# Designing a minibinder against a DUF695 domain-containing protein

The target, a DUF695 domain-containing protein from Gammaproteobacteria: MLKKLFGKKEELKENEVRVVIPEEEFGILEWKEDDLPCIGVLNSALKDFEPKKIFSWHLSVIIDYEELIDKGMPSQEERDIVDPFCDQLDEEIKAGGNALFLIRETWNGTRRMVWRVYDPEIADSHLKYILEHHRYPRQFDYHMAQDMEWEQAKWYFNQIKT

The starting binder, 86 residues long: MVKVDSLEGLREAIRELAEELEVDDEELIEETIEYIIDALEENPDVNEVYVDAYTGKESGDKVLIASLVMVKDGRKEVTFIKLKLN

The site on the target comprises a strand (Glu16 to Ile21), a loop (Ala95 to Asn98), and Tyr118 and Asp119 leading into a helix bearing Ile122. The binder's third strand pairs with the target strand through backbone hydrogen bonds. Below, residues belong to the binder unless marked as the target's.

All structures and outcomes here are computed predictions, and no binding has been measured. Each mutant is built on and compared with the template, the best design so far.

## 1. Val69 to Ile and Arg75 to Glu

Val69, on the second strand, rests against target Gly96; Arg75, on the third, grazes target Val20. In this mutant, predicted binding is enhanced, and both substitutions enter the template. Ile69 keeps its contact, Glu75 settles against target Val20, and Tyr54 gains packing and a hydrogen bond to the backbone of target Gly96. Neither substitution can be credited alone.

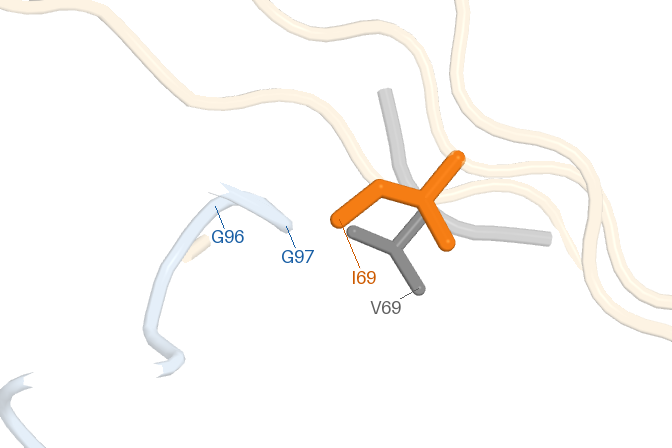
Val69 to Ile beside target Gly96 and Gly97, with the old side chain gray, the new one orange and target residues blue. In every panel, a dashed line is a polar contact in that particular model; the discussion ignores those that don't recur across predictions.

## 2. Lys84 to Leu

Lys84, on the third strand, has no lasting target contact. The mutant's affinity is estimated to be close to the template's, so the template stays. Leucine finds no partner either, which may explain the tie.

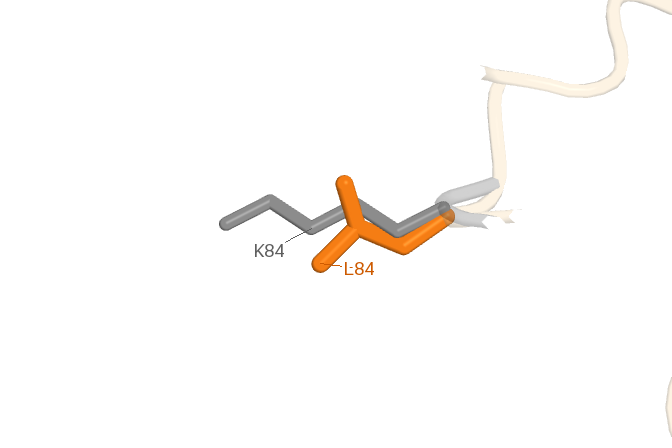
Lys84 to Leu, with the old binder overlaid on the new pose and no target residue near enough to draw.

## 3. Ser67 to Leu

Ser67, on the second strand, sits against target Gly96 and hydrogen-bonds to its backbone. With leucine, the modelled complex seems far more loosely bound, and serine is kept. No reliable pose emerges. Leucine lacks the hydroxyl and is probably too bulky this close to the loop.

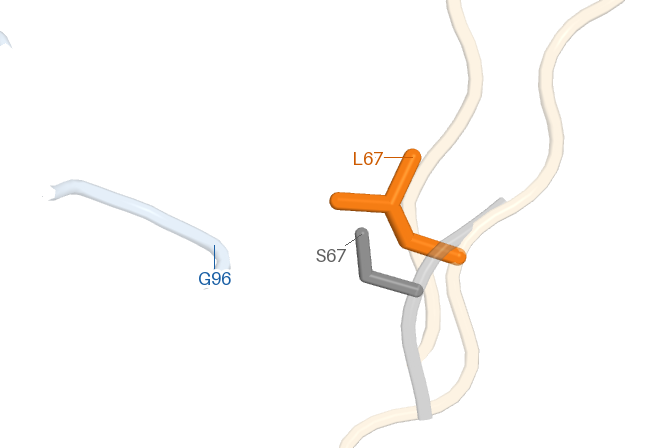
Ser67 to Leu beside target Gly96.

## 4. Glu75 to Asp

Glu75 lies against target Val20. In the aspartate mutant, predicted binding is preserved, and the template is unchanged. Asp75 hydrogen-bonds to the backbone of target Glu23, while Lys76 loses its packing against target Ile21. Gain and loss may cancel.

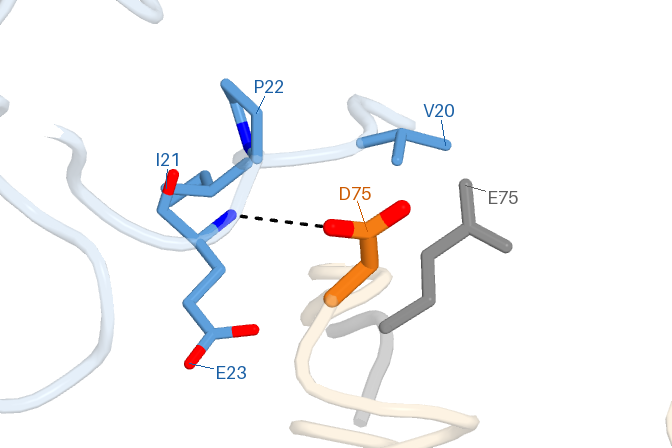
Glu75 to Asp beside target Val20 through Glu23.

## 5. Ile65 to Arg

Ile65, on the second strand, contacts target Asp119 and Ile122. This mutant's affinity is estimated to be far lower than the template's, and it is discarded. Arg65 keeps both contacts and forms a salt bridge with target Asp119. However, Tyr54 loses its hydrogen bonds to the target loop, and Glu42 its salt bridge with target Arg18. Accommodating the long side chain probably disturbs the wider fit.

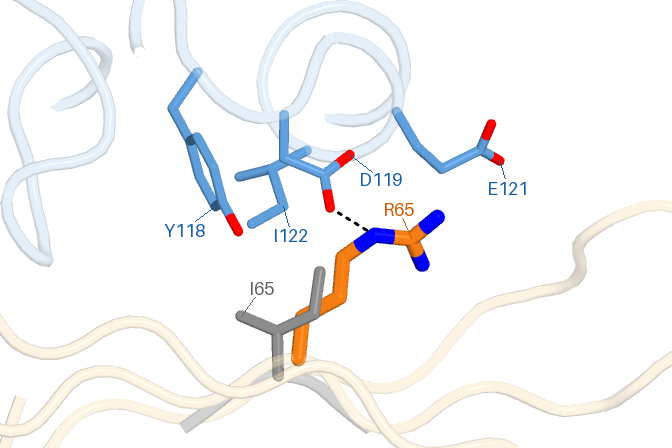
Ile65 to Arg beside target Tyr118, Asp119, Glu121 and Ile122.

## 6. Glu75 to Met

Glu75 still leans on target Val20. With methionine, the modelled complex seems more loosely bound, so glutamate stays. Met75 only brushes that valine, and the bridge from Glu42 to target Arg18 disappears. Since aspartate is tolerated, this position may prefer an acid, though the contacts do not show why.

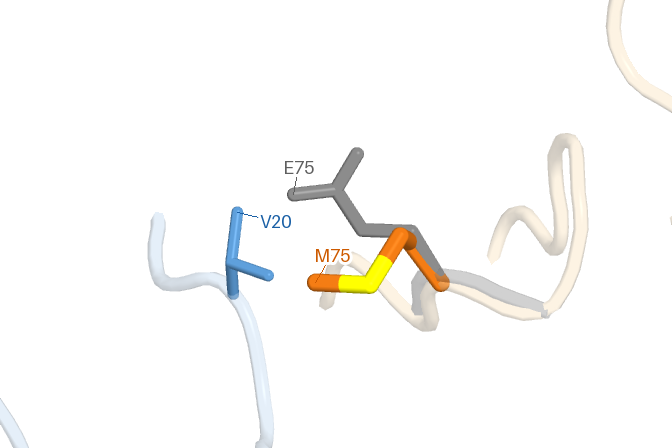
Glu75 to Met beside target Val20, with the old binder overlaid on the new pose.

## 7. Ile65 to Val

Ile65 touches target Asp119 and Ile122. In the valine mutant, predicted binding is enhanced, making it the template. Val65 retains only the contact with target Ile122, but Lys57 now packs against target Glu121 and Lys82 against target Asp119. Removing one carbon may let these neighbors approach more closely.

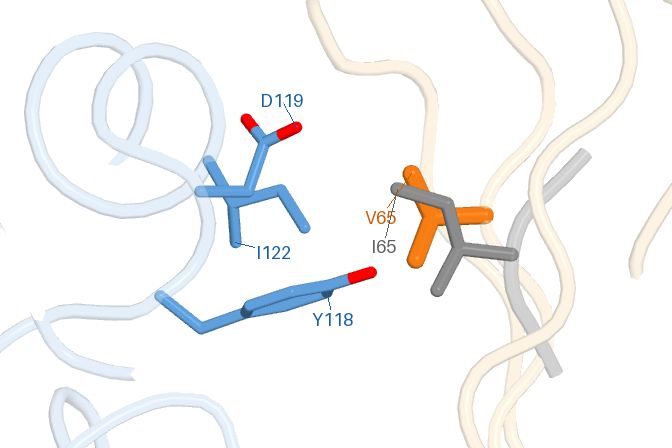
Ile65 to Val beside target Tyr118, Asp119 and Ile122.

## 8. Val2 to Lys

Val2, in a loop, makes no consistent target contact. The mutant's estimated affinity is near that of the template, which is retained. Lys2 also stays clear of the target, so its charge presumably matters little.

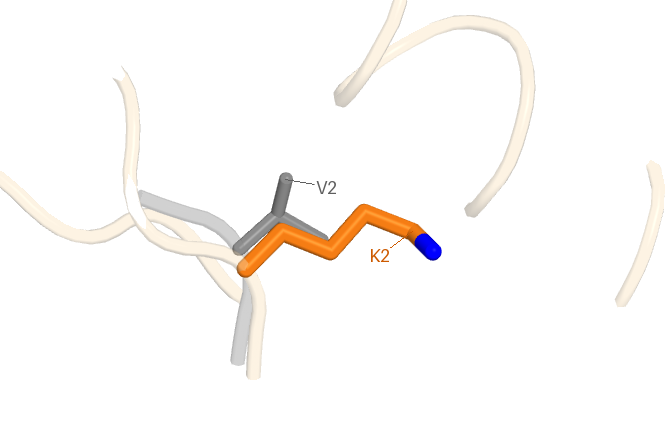
Val2 to Lys, with no target residue near enough to draw.

## 9. Thr79 to Leu

Thr79, on the pairing strand, lies against target Glu16 and Arg18. With leucine, the predicted complex seems looser, and threonine stays. Leu79 keeps both contacts, but Lys82 loses its packing against target Asp119. Threonine, polar and well suited to strands, plausibly fits these charged neighbors better.

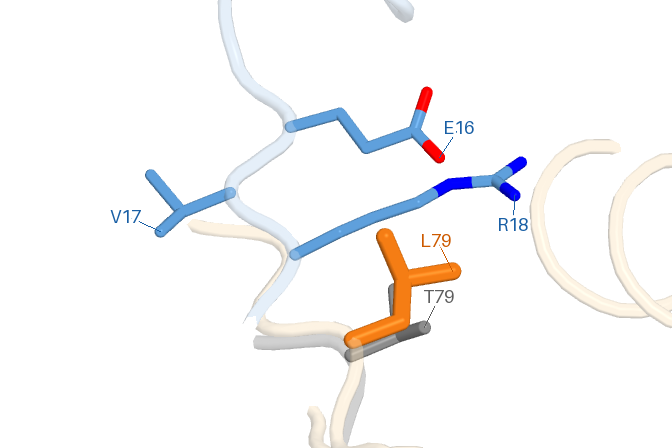
Thr79 to Leu beside target Glu16, Val17 and Arg18.

## 10. Val78 to Leu

Val78 pairs backbones with target Val19 and nestles against target Ile21 and Gly97. In this mutant, predicted binding is greatly diminished, so valine remains. Leu78 adds packing against target Val19, yet Ile69, Lys76 and Lys82 lose theirs against target Gly96, Ile21 and Asp119, respectively. The extra bulk probably props the surfaces apart.

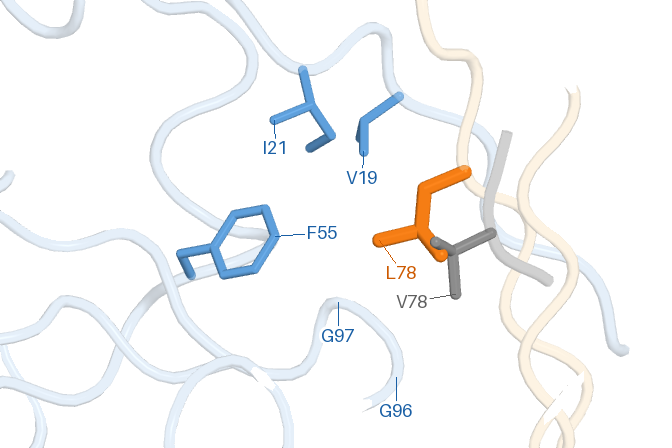
Val78 to Leu beside target Val19, Ile21, Phe55, Gly96 and Gly97.

## 11. Asp38 to Trp and Ser67 to Asn

Asp38, on the second helix, scarcely reaches target Lys13; Ser67 hydrogen-bonds to target Gly96. The mutant's affinity is estimated to be far below the template's, and neither substitution is kept. The binder cannot be placed with confidence. Crowding at position 67 would agree with mutant 3, but the tryptophan may also contribute.

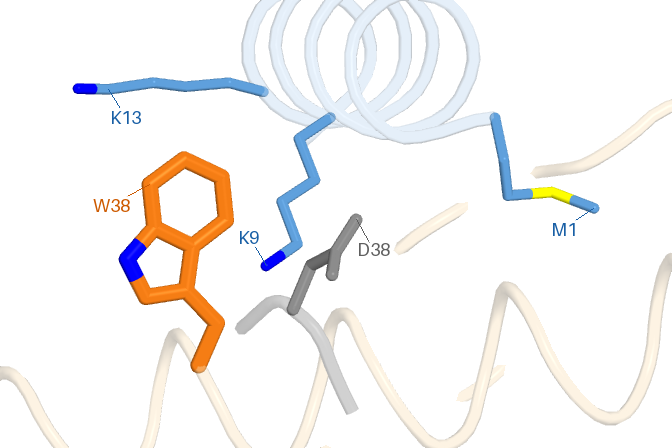
Asp38 to Trp with target Met1, Lys9 and Lys13.

## 12. Val78 to Tyr

Val78's side chain meets target Ile21 and Gly97. With tyrosine, the modelled complex seems much more loosely bound, and the template stands. Tyr78 keeps the backbone pairing and also reaches target Gly96, but Ile69, Lys76 and Phe80 lose packing against target Gly96, Ile21 and Asn98, respectively. As with leucine, the space appears too small.

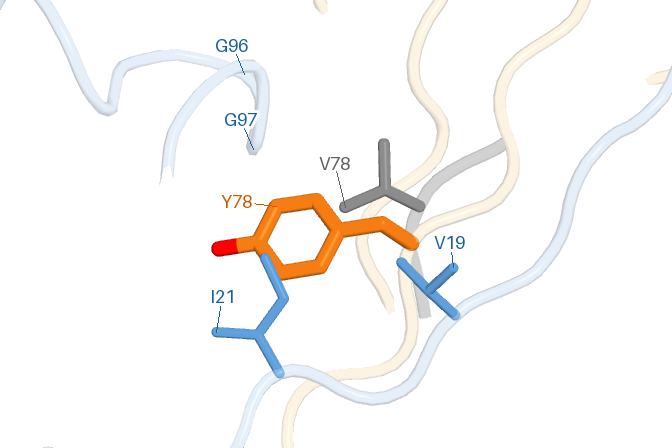
Val78 to Tyr beside target Val19, Ile21, Gly96 and Gly97.

## 13. Glu42 to Gln

Glu42, on the second helix, forms a salt bridge with target Arg18 but lies near the like charges of target Glu10 and Glu16. In the glutamine mutant, predicted binding is preserved, and the template stays. Gln42 hydrogen-bonds to the same arginine. Relief from repulsion may offset the lost bridge.

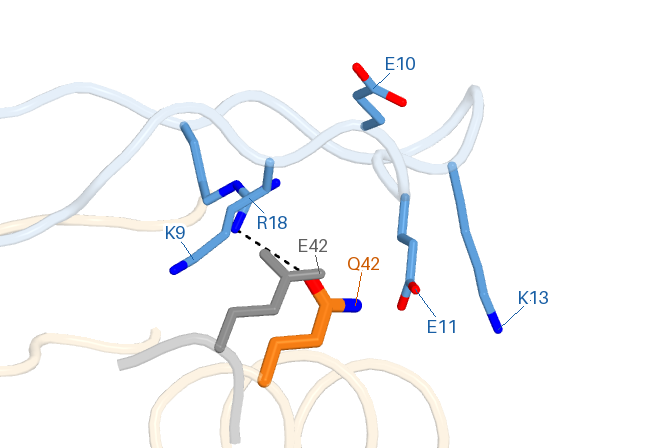
Glu42 to Gln with target residues including Glu10 and Arg18.

## 14. Glu77 to Arg and Phe80 to Ser

On the pairing strand, Glu77 skims target Arg18 through Val20. Phe80 pairs backbones with target Val17 and sets its ring among target Val17, Phe55, Gly97, Asn98 and Tyr118. Estimated affinity falls far below the template's, and both substitutions are dropped. The pose is uncertain. Losing the ring is a likely cause, although Arg77 might also repel target Arg18.

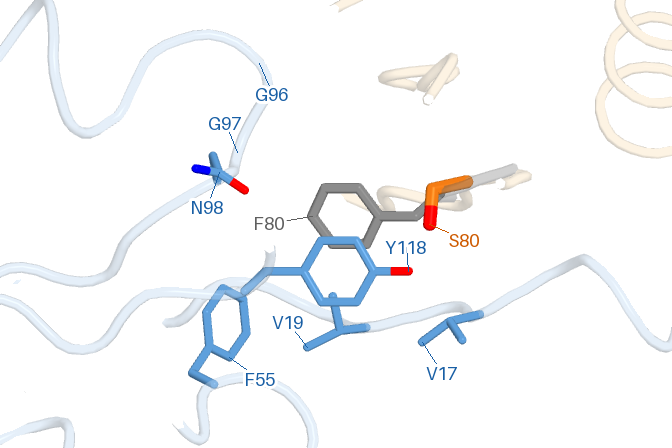
Phe80 to Ser, overlaid on the earlier design's pose, with target residues including Val17, Phe55 and Tyr118.

## 15. Val65 to His

Val65 rests on target Ile122. With histidine, the predicted complex seems far looser, so valine is retained. His65 only grazes target Asp119, and the binder shifts, gaining contacts with target Lys8 and Lys9 but losing Glu42's bridge to target Arg18. Like arginine, histidine is probably too large and polar here.

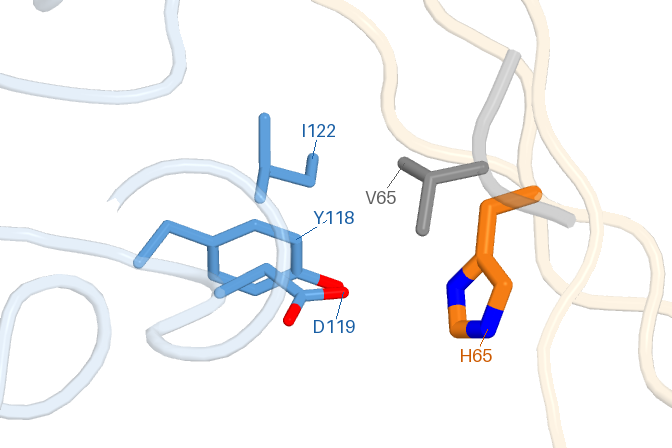
Val65 to His beside target Tyr118, Asp119 and Ile122.

## 16. Phe80 to Leu

Phe80 occupies the pocket of target Val17, Phe55, Gly97, Asn98 and Tyr118. In this mutant, predicted binding is sharply diminished, and phenylalanine stays. Leu80 maintains the backbone pairing but packs only against target Tyr118. Hydrophobicity alone seems insufficient: the pocket probably needs the ring's reach and flat face.

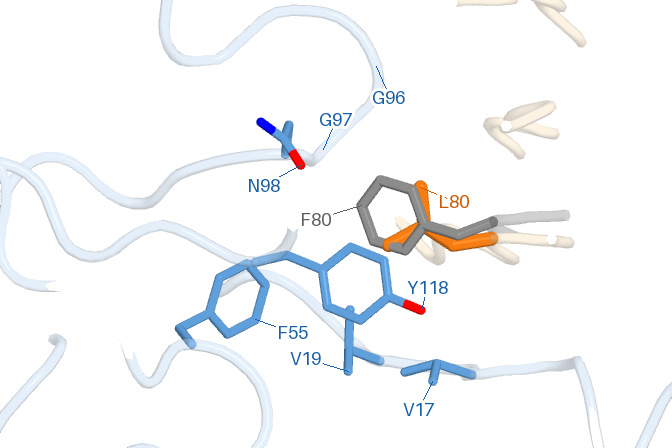
Phe80 to Leu among target residues including Val17, Phe55, Asn98 and Tyr118.

## 17. Tyr54 to Phe

Tyr54, on the first strand, covers target Ala95, Gly96 and Ile122 and hydrogen-bonds to that glycine's backbone. The mutant's affinity is estimated to be higher than the template's, and Phe54 is carried forward. The ring keeps its packing without the hydrogen bond. Perhaps that bond does not repay the cost of stripping water from the hydroxyl.

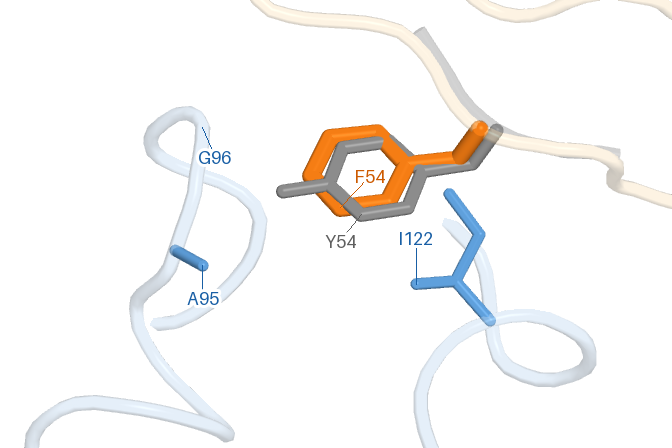
Tyr54 to Phe beside target Ala95, Gly96 and Ile122.

## 18. Lys84 to Leu

Lys84 still lacks a stable target contact in a template that now carries Val65 and Phe54. With leucine, the modelled complex seems more tightly bound, and the substitution is kept. Leu84 has no steady partner either, but the pose shifts: the binder's Met1 meets target Ala95, Gly96 and Ile122, while Glu42 leaves target Glu16 and Arg18. Given the tie in mutant 2, the benefit appears indirect and dependent on the template.

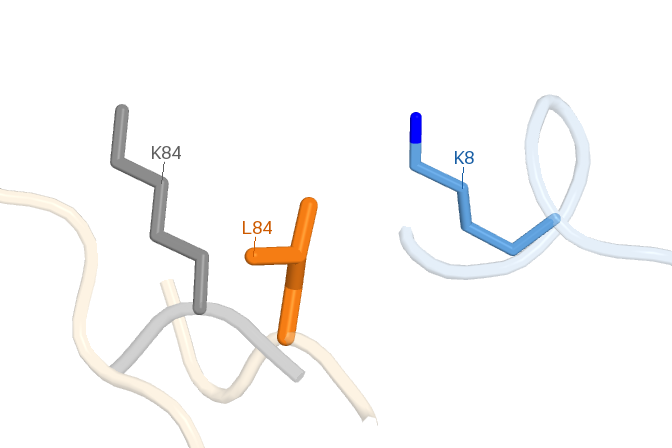
Lys84 to Leu with target Lys8.

## The final design

Mutant 18 is the best overall, with predicted binding far stronger than at the start. It carries Phe54, Val65, Ile69, Glu75 and Leu84.

Its sequence: MVKVDSLEGLREAIRELAEELEVDDEELIEETIEYIIDALEENPDVNEVYVDAFTGKESGDKVLVASLIMVKDGEKEVTFIKLLLN

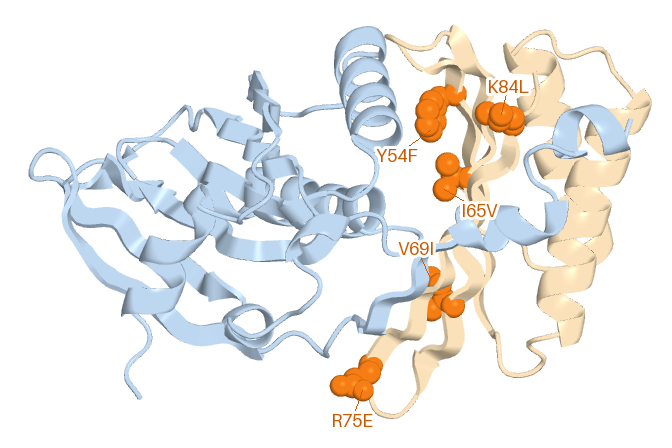
The final complex, with the target pale blue, the binder pale orange and side chains that differ from the start as orange spheres.

## What this target wants from a binder

The predictions favor a strand whose backbone, at positions 76, 78, 80 and 82, pairs with target Ile21, Val19, Val17 and Asn15. Along it, they prefer a compact valine at 78, threonine over leucine at 79, and phenylalanine at 80 to fill the pocket by target Phe55 and Tyr118.

Facing target Gly96 and Ile122, they favor a small hydrogen-bonding serine at 67, a small hydrophobic residue at 65 and phenylalanine over tyrosine at 54. An acid suits position 75. Ile69 is never tested alone, and Leu84 helps only in the later template.

The changes to avoid are added bulk at 65, 67 or 78 and loss of the ring at 80. Even a new salt bridge or extra packing can accompany weaker predicted binding when other contacts are lost.